Designing a minibinder against a bacterial UPF0033 domain

A surface that mixes hydrocarbon with charge asks a binder to cover nonpolar side chains without leaving polar groups stripped of water and unpaired. The site on this bacterial UPF0033 domain-containing protein poses that problem. Its helices carry proline, leucine, phenylalanine and valine among several acidic residues and a lysine, with a short loop alongside.

Target sequence: MAKTQDTAALSIRQVKAFLDITDVTCPLTFVKAQAALEELEAGQVLEIRLSEGEPIQNVPHSLKDEGHKILEASLNKDGTFTLFVAKNGL

Starting binder, a helical protein of 92 residues: SPEEIVEAFLQEINEEIESYRLDEAPPFEQLRLFARLKRDMRRIFERYVREIRRAGGADAPALIRKLRRLLEGFERYLERQVMRAIEEALLQ

A model of the two together, with the target as the first chain:
Amino acid sequence: MAKTQDTAALSIRQVKAFLDITDVTCPLTFVKAQAALEELEAGQVLEIRLSEGEPIQNVPHSLKDEGHKILEASLNKDGTFTLFVAKNGL
Amino acid sequence: SPEEIVEAFLQEINEEIESYRLDEAPPFEQLRLFARLKRDMRRIFERYVREIRRAGGADAPALIRKLRRLLEGFERYLERQVMRAIEEALLQ
Repeated sequence: MAKTQDTAALSIRQVKAFLDITDVTCPLTFVKAQAALEELEAGQVLEIRLSEGEPIQNVPHSLKDEGHKILEASLNKDGTFTLFVAKNGL
Repeated sequence: SPEEIVEAFLQEINEEIESYRLDEAPPFEQLRLFARLKRDMRRIFERYVREIRRAGGADAPALIRKLRRLLEGFERYLERQVMRAIEEALLQ
């Protein structure tokens, strides 16, 4: 596995898809994220941009409940968040 | 197009969910409302299935499977929301 210091750079290079869901609210945020993850193979990474508030509070938890792994979460300058999510091999 | 059908389905389900105002109800009422909402969402899904089958495209089975998985995602998310509300009330 890559070293932890390289995780963010590796995640960016290994990102298979990007999803911006800042224009919707839950539960649609989760459903769109899950649909995007279903298009991936196990271990592939989805980059998600999502809003502060309910989305950042609920979407990561719901994706973990589905068996996916949150690799990284960061705050963007405009107040939105970026998640890197690895698809579980279920 | 399949993409337009998916987006229309998502929007219609989301509007049905919003009409119930589930999170504004007391926890045990949320459970009853969720059961009713689930039935209504499944009726919407079944209408889309009928229309997709009537159109008869080669991609119909895959599209139906995608819509079913989307429906199940809505159901799981809402169920977890309702269960959390009940659990919180029981900790009182």

All structures and binding effects described here are model predictions, and experiments might show something different.

The starting binder meets the target with its first and third helices. Binder Leu10, Asn14, Ile17, Leu70, Phe74 and Tyr77 gather around target Pro27, Leu28, Phe30 and Val31. At the edges, binder Glu7 pairs with target Lys32, while binder Lys66, Arg69, Arg76 and Arg80 meet target carboxylates. Each step alters the parent sequence, meaning the best design so far, and is judged against it.

Step 1. The change is E18Q, in the binder's first helix, where Glu18 only grazes target Thr25. Taken alone, the E18Q variant is predicted to bind more tightly than the parent sequence, and it becomes the new parent. Gln18 lies lightly against target Thr25, Cys26 and Pro27. Glutamine keeps the size of glutamate but drops its charge, so the likely benefit is the removal of a carboxylate from beside a loop that offers it no positive partner.

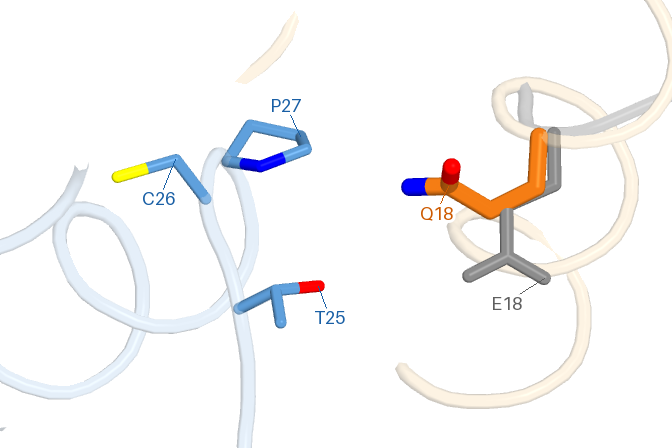
E18Q beside target Thr25, Cys26 and Pro27, with the old side chain in gray, the new one in orange and target residues in blue. The close-ups each come from a single predicted structure, whose polar contacts are dashed; the text follows the consensus of the predictions, so the two can differ.

Step 2. R69K+R84L alters the third helix, where binder Arg69 rests on target Glu38 and forms a salt bridge with it, and binder Arg84 brushes target His61. This form is predicted to grip less tightly, and the parent stands. Lys69 keeps both interactions with Glu38, while Leu84 has no lasting contact. Lysine may be a poorer partner than arginine, or losing a positive charge near an acidic surface may hurt; the pair cannot separate these explanations.

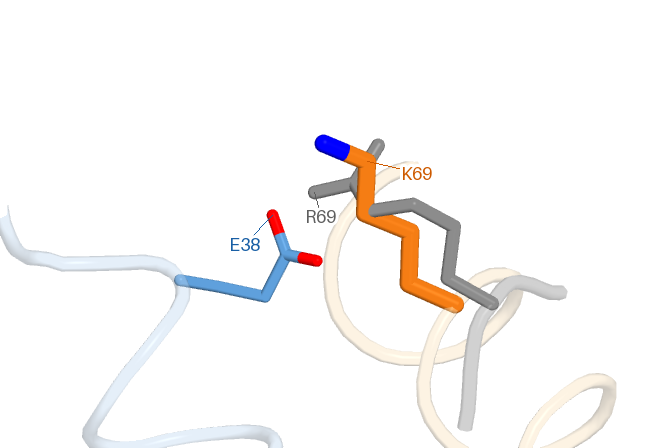
R69K shown with target Glu38.

Step 3. E7W replaces the first-helix glutamate that forms a salt bridge with target Lys32. The computed verdict is weakened binding, so Glu7 stays. Trp7 finds no steady contact with the target. A large ring helps only where it has a surface to cover, and here it apparently gives up a charge pair for nothing.

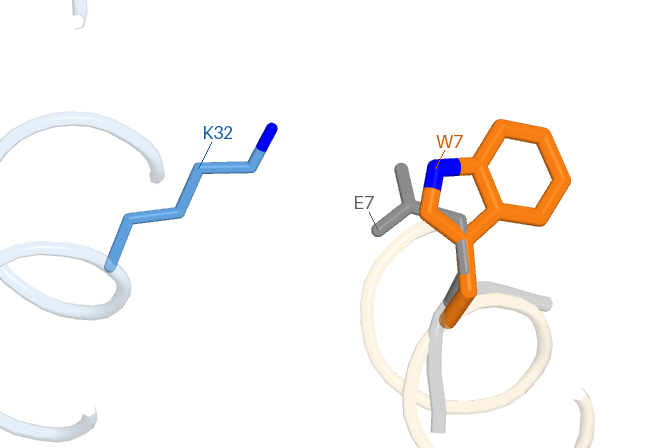
E7W shown with target Lys32.

Step 4. F74Y+R80Y changes two third-helix residues. Binder Phe74 sits on target Pro27, Leu28 and Val31, and binder Arg80 lies against target Asp65 and pairs with both Asp65 and Glu66. The variant is expected to bind far less tightly and is set aside. The model cannot place it on the target with confidence, so its contacts are unknown. A hydroxyl forced into a nonpolar patch and the loss of salt bridges are both plausible costs.

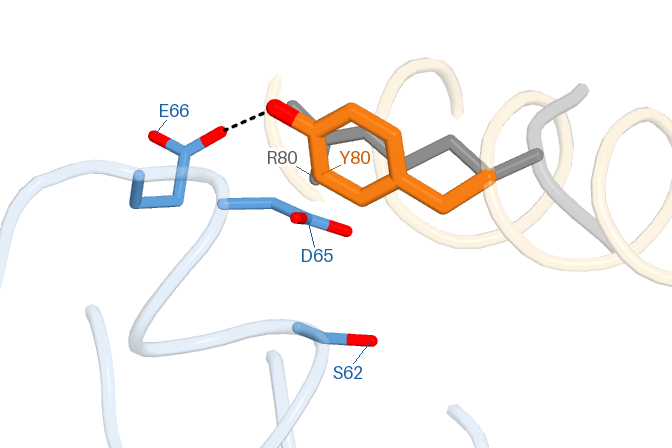
R80Y shown with target Ser62, Asp65 and Glu66.

Step 5. L70V shortens the third-helix leucine that rests on target Val31. The L70V form has a looser predicted grip and is not kept. Val70 scarcely reaches Val31, and binder Leu10 loses its packing against target Lys32. Valine branches close to the backbone, so it probably covers this surface less well, and it is also less suited to a helix.

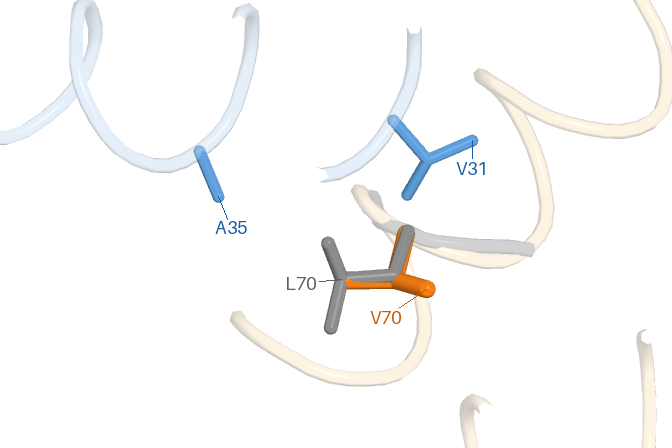
L70V shown with target Val31 and Ala35.

Step 6. L70F+Q81S enlarges that same leucine and shortens binder Gln81, which has no regular contact with the target. Modelled binding is weaker, and the parent is retained. Phe70 covers target Val31 and Ala35, and Ser81 stays clear of the target, but binder Leu10 again slips from target Lys32. The rigid ring may shift the helices, or serine may make its helix less stable. In either case, touching more of the target does not guarantee a better design.

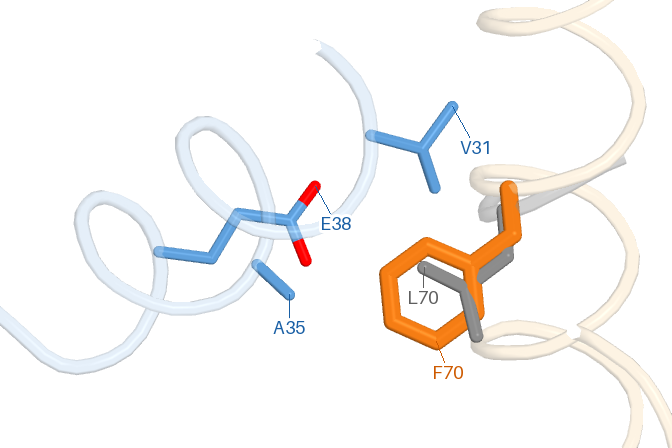
L70F shown with target Val31, Ala35 and Glu38.

Step 7. N14Q adds a methylene group to the first-helix asparagine that lies against target Leu28. On its own, this variant is predicted to bind more tightly, and it becomes the parent. Gln14 still packs against Leu28, and now hydrogen-bonds to the backbone of target Thr25, Cys26 and Leu28, as well as to the Thr25 side chain. Binder Gln18 also gains a hydrogen bond to Thr25. The extra length probably lets the amide, which both donates and accepts hydrogen bonds, reach the backbone groups exposed where the target's loop enters a helix.

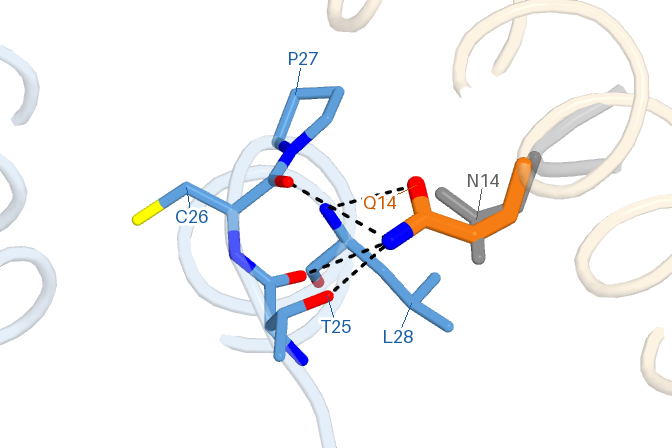
N14Q shown with target Thr25, Cys26, Pro27 and Leu28.

Step 8. E46R reverses a charge on the binder's second helix, where Glu46 has no steady target contact. The predicted grip is about as tight as before, and the parent stays. Arg46 also remains out of reach, which suggests that positive charge this far from the target's acids adds little.

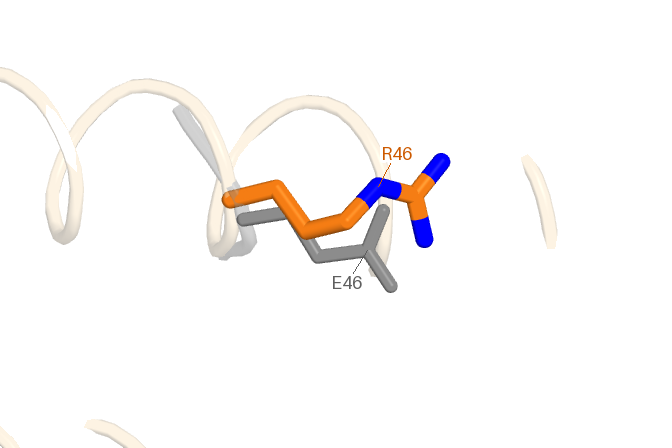
E46R, with no target residue close enough to be drawn.

Step 9. G73R places a long, charged side chain on the third helix, where binder Gly73 only skims target Phe30 and Val31. Computed binding is greatly weakened, and the change is dropped. Arg73 lies against target Val31 and Gln34. Binder Arg76 gains packing on target Glu66 and binder Arg84 pairs with target Asp65, while binder Leu70 leaves target Val31 and binder Tyr77 leaves target Cys26. The likely cost is a partly buried positive charge, with no salt bridge of its own, on a largely nonpolar surface.

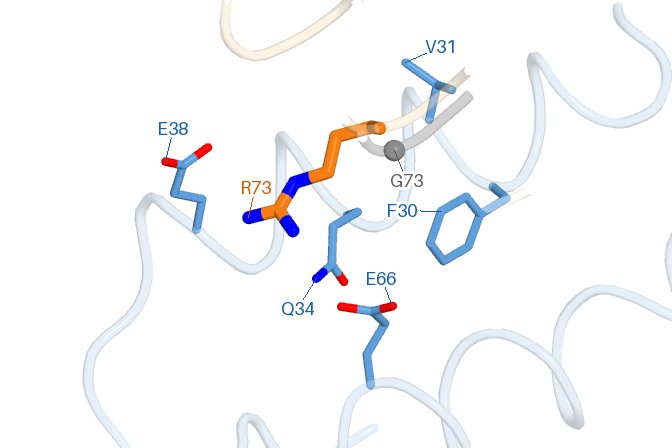
G73R shown with target Phe30, Val31, Gln34, Glu38 and Glu66.

Step 10. Q11S+R80Y combines a change at binder Gln11, which does not engage the target, with one at Arg80, which in this parent rests on target Asp65 and pairs with target Glu66. The variant is predicted to bind far less tightly, so neither change is kept. Tyr80 packs on target Ser62 and Asp65 and hydrogen-bonds to Glu66. Ser11 makes no steady contact, and binder Gln14 loses its bond to the backbone of target Leu28. Since R80Y also appears in step 4, suspicion falls on the lost positive charge, although that change is never tested alone.

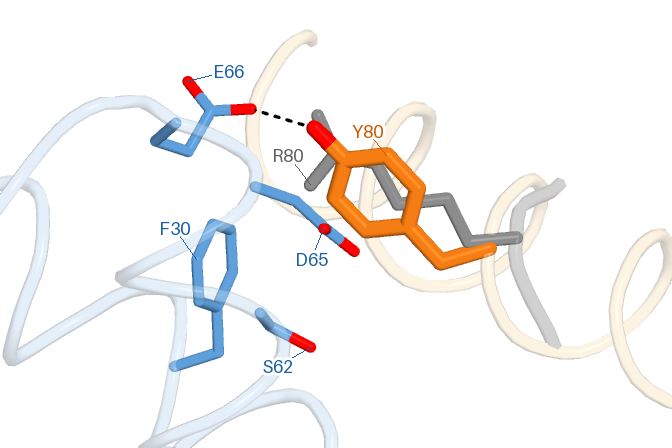
R80Y shown with target Phe30, Ser62, Asp65 and Glu66.

Step 11. K66M+L70F replaces binder Lys66, here only in light contact with target Glu39, and binder Leu70, which rests on target Val31. This form is expected to grip much less tightly and is discarded. Met66 has no stable contact, while Phe70 again covers target Val31 and Ala35. The contacts do not explain so large a loss. The ring is a suspect because step 6 shares it, but methionine may contribute.

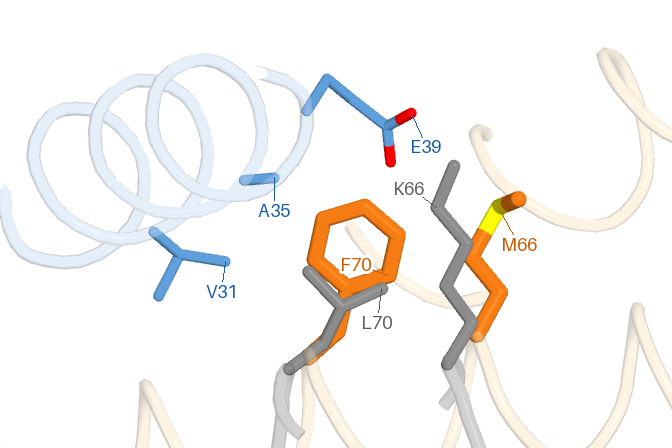
K66M+L70F shown with target Val31, Ala35 and Glu39.

Step 12. L70G+F74D replaces two nonpolar binder residues that between them cover target Pro27, Leu28 and Val31. Predicted binding falls sharply, and the parent is unchanged. No reliable bound arrangement emerges. Glycine removes a side chain and loosens a helix, while aspartate sets a charge against hydrocarbon, so either could disrupt the center of the interface.

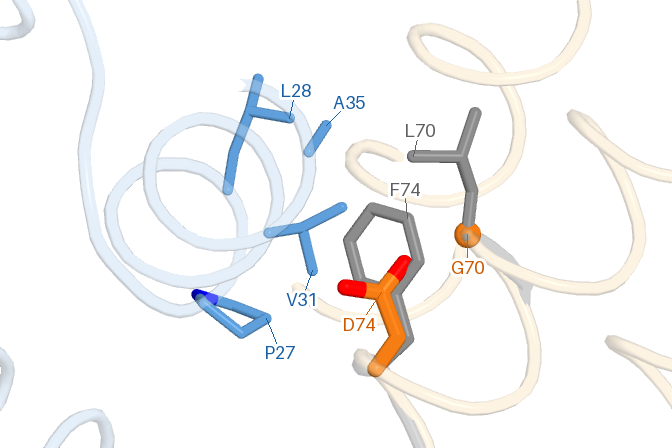
L70G+F74D laid onto the parent's pose, with target Pro27, Leu28, Val31 and Ala35.

Step 13. Q18L replaces the binder glutamine that now hydrogen-bonds to target Thr25. Taken alone, the variant is expected to bind about as tightly as the parent, which is retained. Leu18 merely brushes target Thr25 and Cys26. The hydrogen bond thus seems dispensable, supporting the idea that the predicted gain in step 1 comes from removing a negative charge.

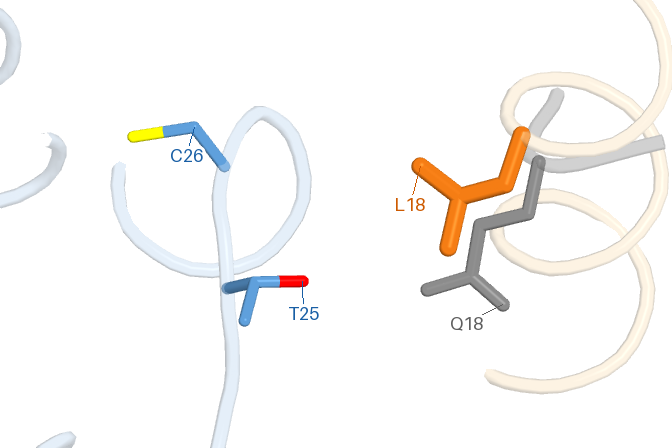
Q18L shown with target Thr25 and Cys26.

Step 14. D40E+G73L lengthens binder Asp40, on the second helix and without target contacts, and replaces Gly73, which skims target Phe30 and Val31. This form is predicted to grip more tightly, and both changes enter the parent. Leu73 packs against target Val31, Gln34 and Ala35, while Glu40 stays off the interface. Binder Leu70 gives up target Val31, and binder Tyr77 gives up target Cys26 and Ser62. Leucine plausibly fills the space above the glycine without the charge that arginine brings in step 9. Both new residues also favor a helix more than the old ones, however, so the gain belongs to the pair.

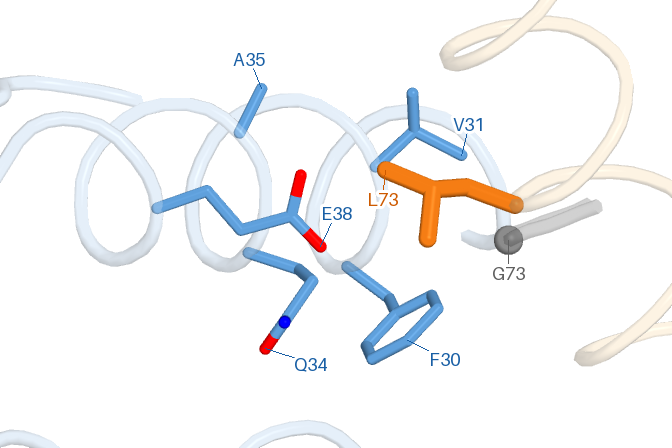
G73L shown with target Phe30, Val31, Gln34, Ala35 and Glu38.

Step 15. I17T puts a smaller, more polar residue in the first helix, where binder Ile17 lies on target Pro27. Computed binding is essentially unchanged, and Ile17 stays. Thr17 keeps the proline contact. Binder Leu73 gains target Phe30 and binder Tyr77 regains target Cys26 and Ser62, while binder Leu10 loses target Lys32 and binder Gln14 loses its bond to the Cys26 backbone. These small rearrangements may offset one another.

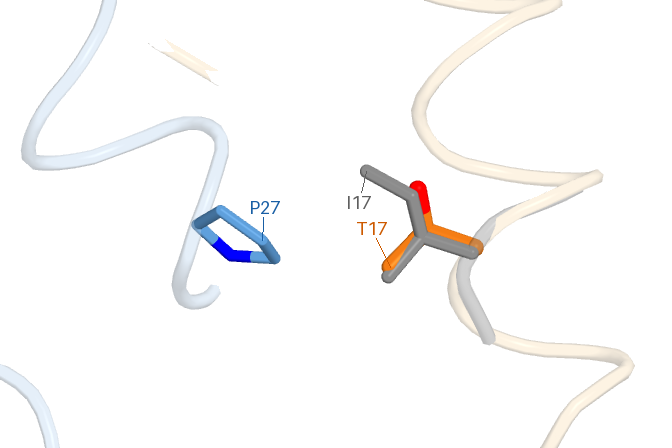
I17T shown with target Pro27.

Step 16. K66H replaces binder Lys66, which in the current parent forms a salt bridge with target Glu39. The variant is predicted to bind about as tightly, and the parent stands. His66 makes no lasting contact. This charge pair comes and goes between parents and is probably exposed to water, where it would contribute little.

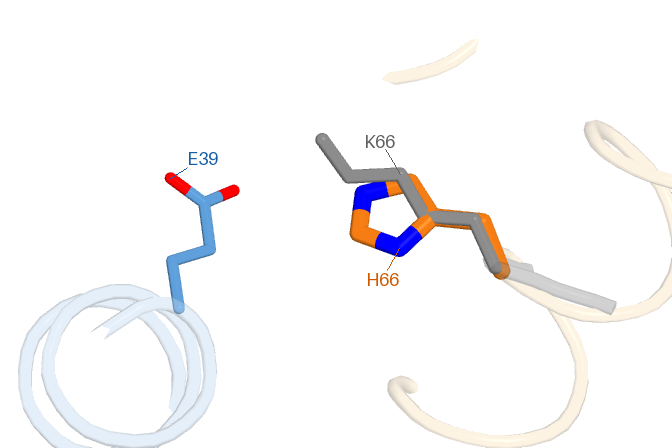
K66H shown with target Glu39.

Step 17. I17V trims a carbon from the binder isoleucine on target Pro27. The modelled grip is about the same, so the change is not adopted. Val17 still meets the proline. As with threonine, binder Leu73 and Tyr77 pick up contacts, while binder Gln14 loses its bond to the backbone of target Cys26. A short branched side chain appears sufficient here.

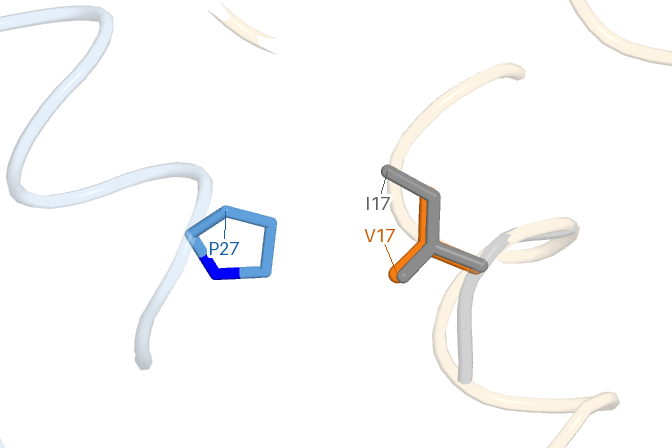
I17V shown with target Pro27.

Step 18. L31I swaps binder Leu31, a second-helix residue that does not engage the target, for its isomer. Predicted binding is effectively level, and the parent is kept. Ile31 likewise makes no steady target contact, so the binder presumably accommodates the new shape without disturbing its binding face.

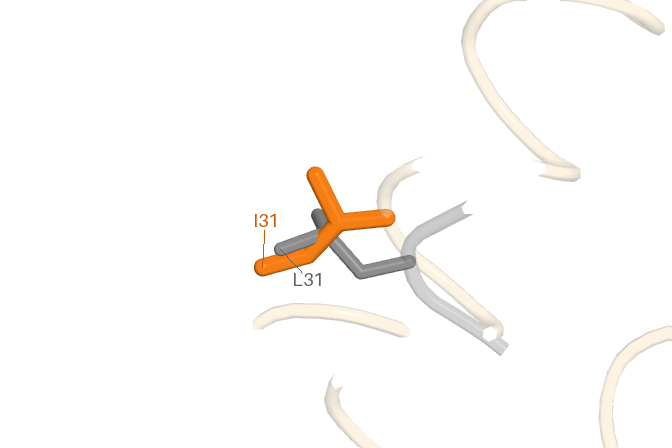
L31I, with no target residue close enough to be drawn.

Step 19. Q14Y replaces the binder glutamine that packs on target Leu28 and hydrogen-bonds to target Thr25 and the neighboring backbone. Taken alone, the variant is predicted to bind less tightly, and Gln14 stays. Tyr14 bonds to Thr25 and covers target Pro27 and Leu28, but the backbone bonds disappear. Binder Ile17 also loses Pro27, and binder Gln18 loses its bond to Thr25. Added aromatic packing apparently cannot replace a well-placed amide.

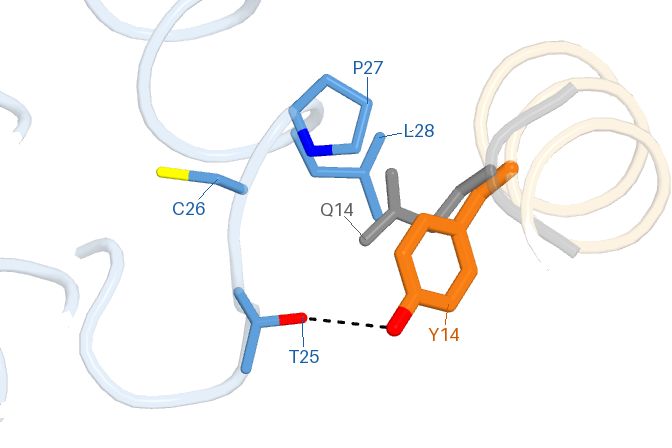
Q14Y shown with target Thr25, Cys26, Pro27 and Leu28.

The best design is the parent established in step 14, carrying N14Q+E18Q+D40E+G73L. It is predicted to bind far better than the starting design, and its interface is modelled with confidence.

Final sequence: SPEEIVEAFLQEIQEEIQSYRLDEAPPFEQLRLFARLKREMRRIFERYVREIRRAGGADAPALIRKLRRLLELFERYLERQVMRAIEEALLQ

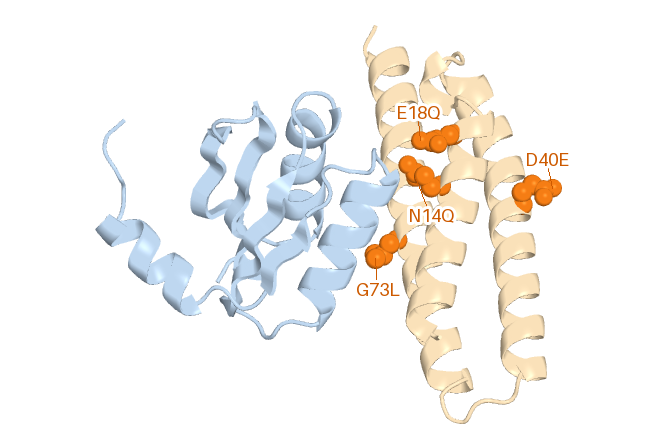
The whole final complex, with the target in pale blue, the binder in pale orange and the side chains that differ from the start as orange spheres.

For this target, the predictions favor a nonpolar center. Binder Phe74 covers target Pro27, Leu28 and Val31, supported by binder Leu10 and Tyr77, and the best design adds Leu73 over target Val31, Gln34 and Ala35. Leucine fares best of the residues tried at binder position 70, though it no longer packs on Val31 once Leu73 is present. At the target's loop, the predictions favor glutamine at binder position 14, where it reaches the backbone, and an uncharged residue at 18. Binder position 17 accepts isoleucine, valine or threonine.

Around the rim, they favor keeping binder Glu7 opposite target Lys32 and, less certainly, the binder arginines at 69, 76 and 80 opposite target Glu38 and Glu66. Binder Lys66 appears replaceable by histidine, and the second-helix changes tested alone make little difference. The predictions disfavor arginine at binder position 73, valine at 70 and the aromatic rings tried at 7 and 14. On the weaker evidence of paired changes, they also disfavor phenylalanine at 70, tyrosine at 80 and polar groups at 74.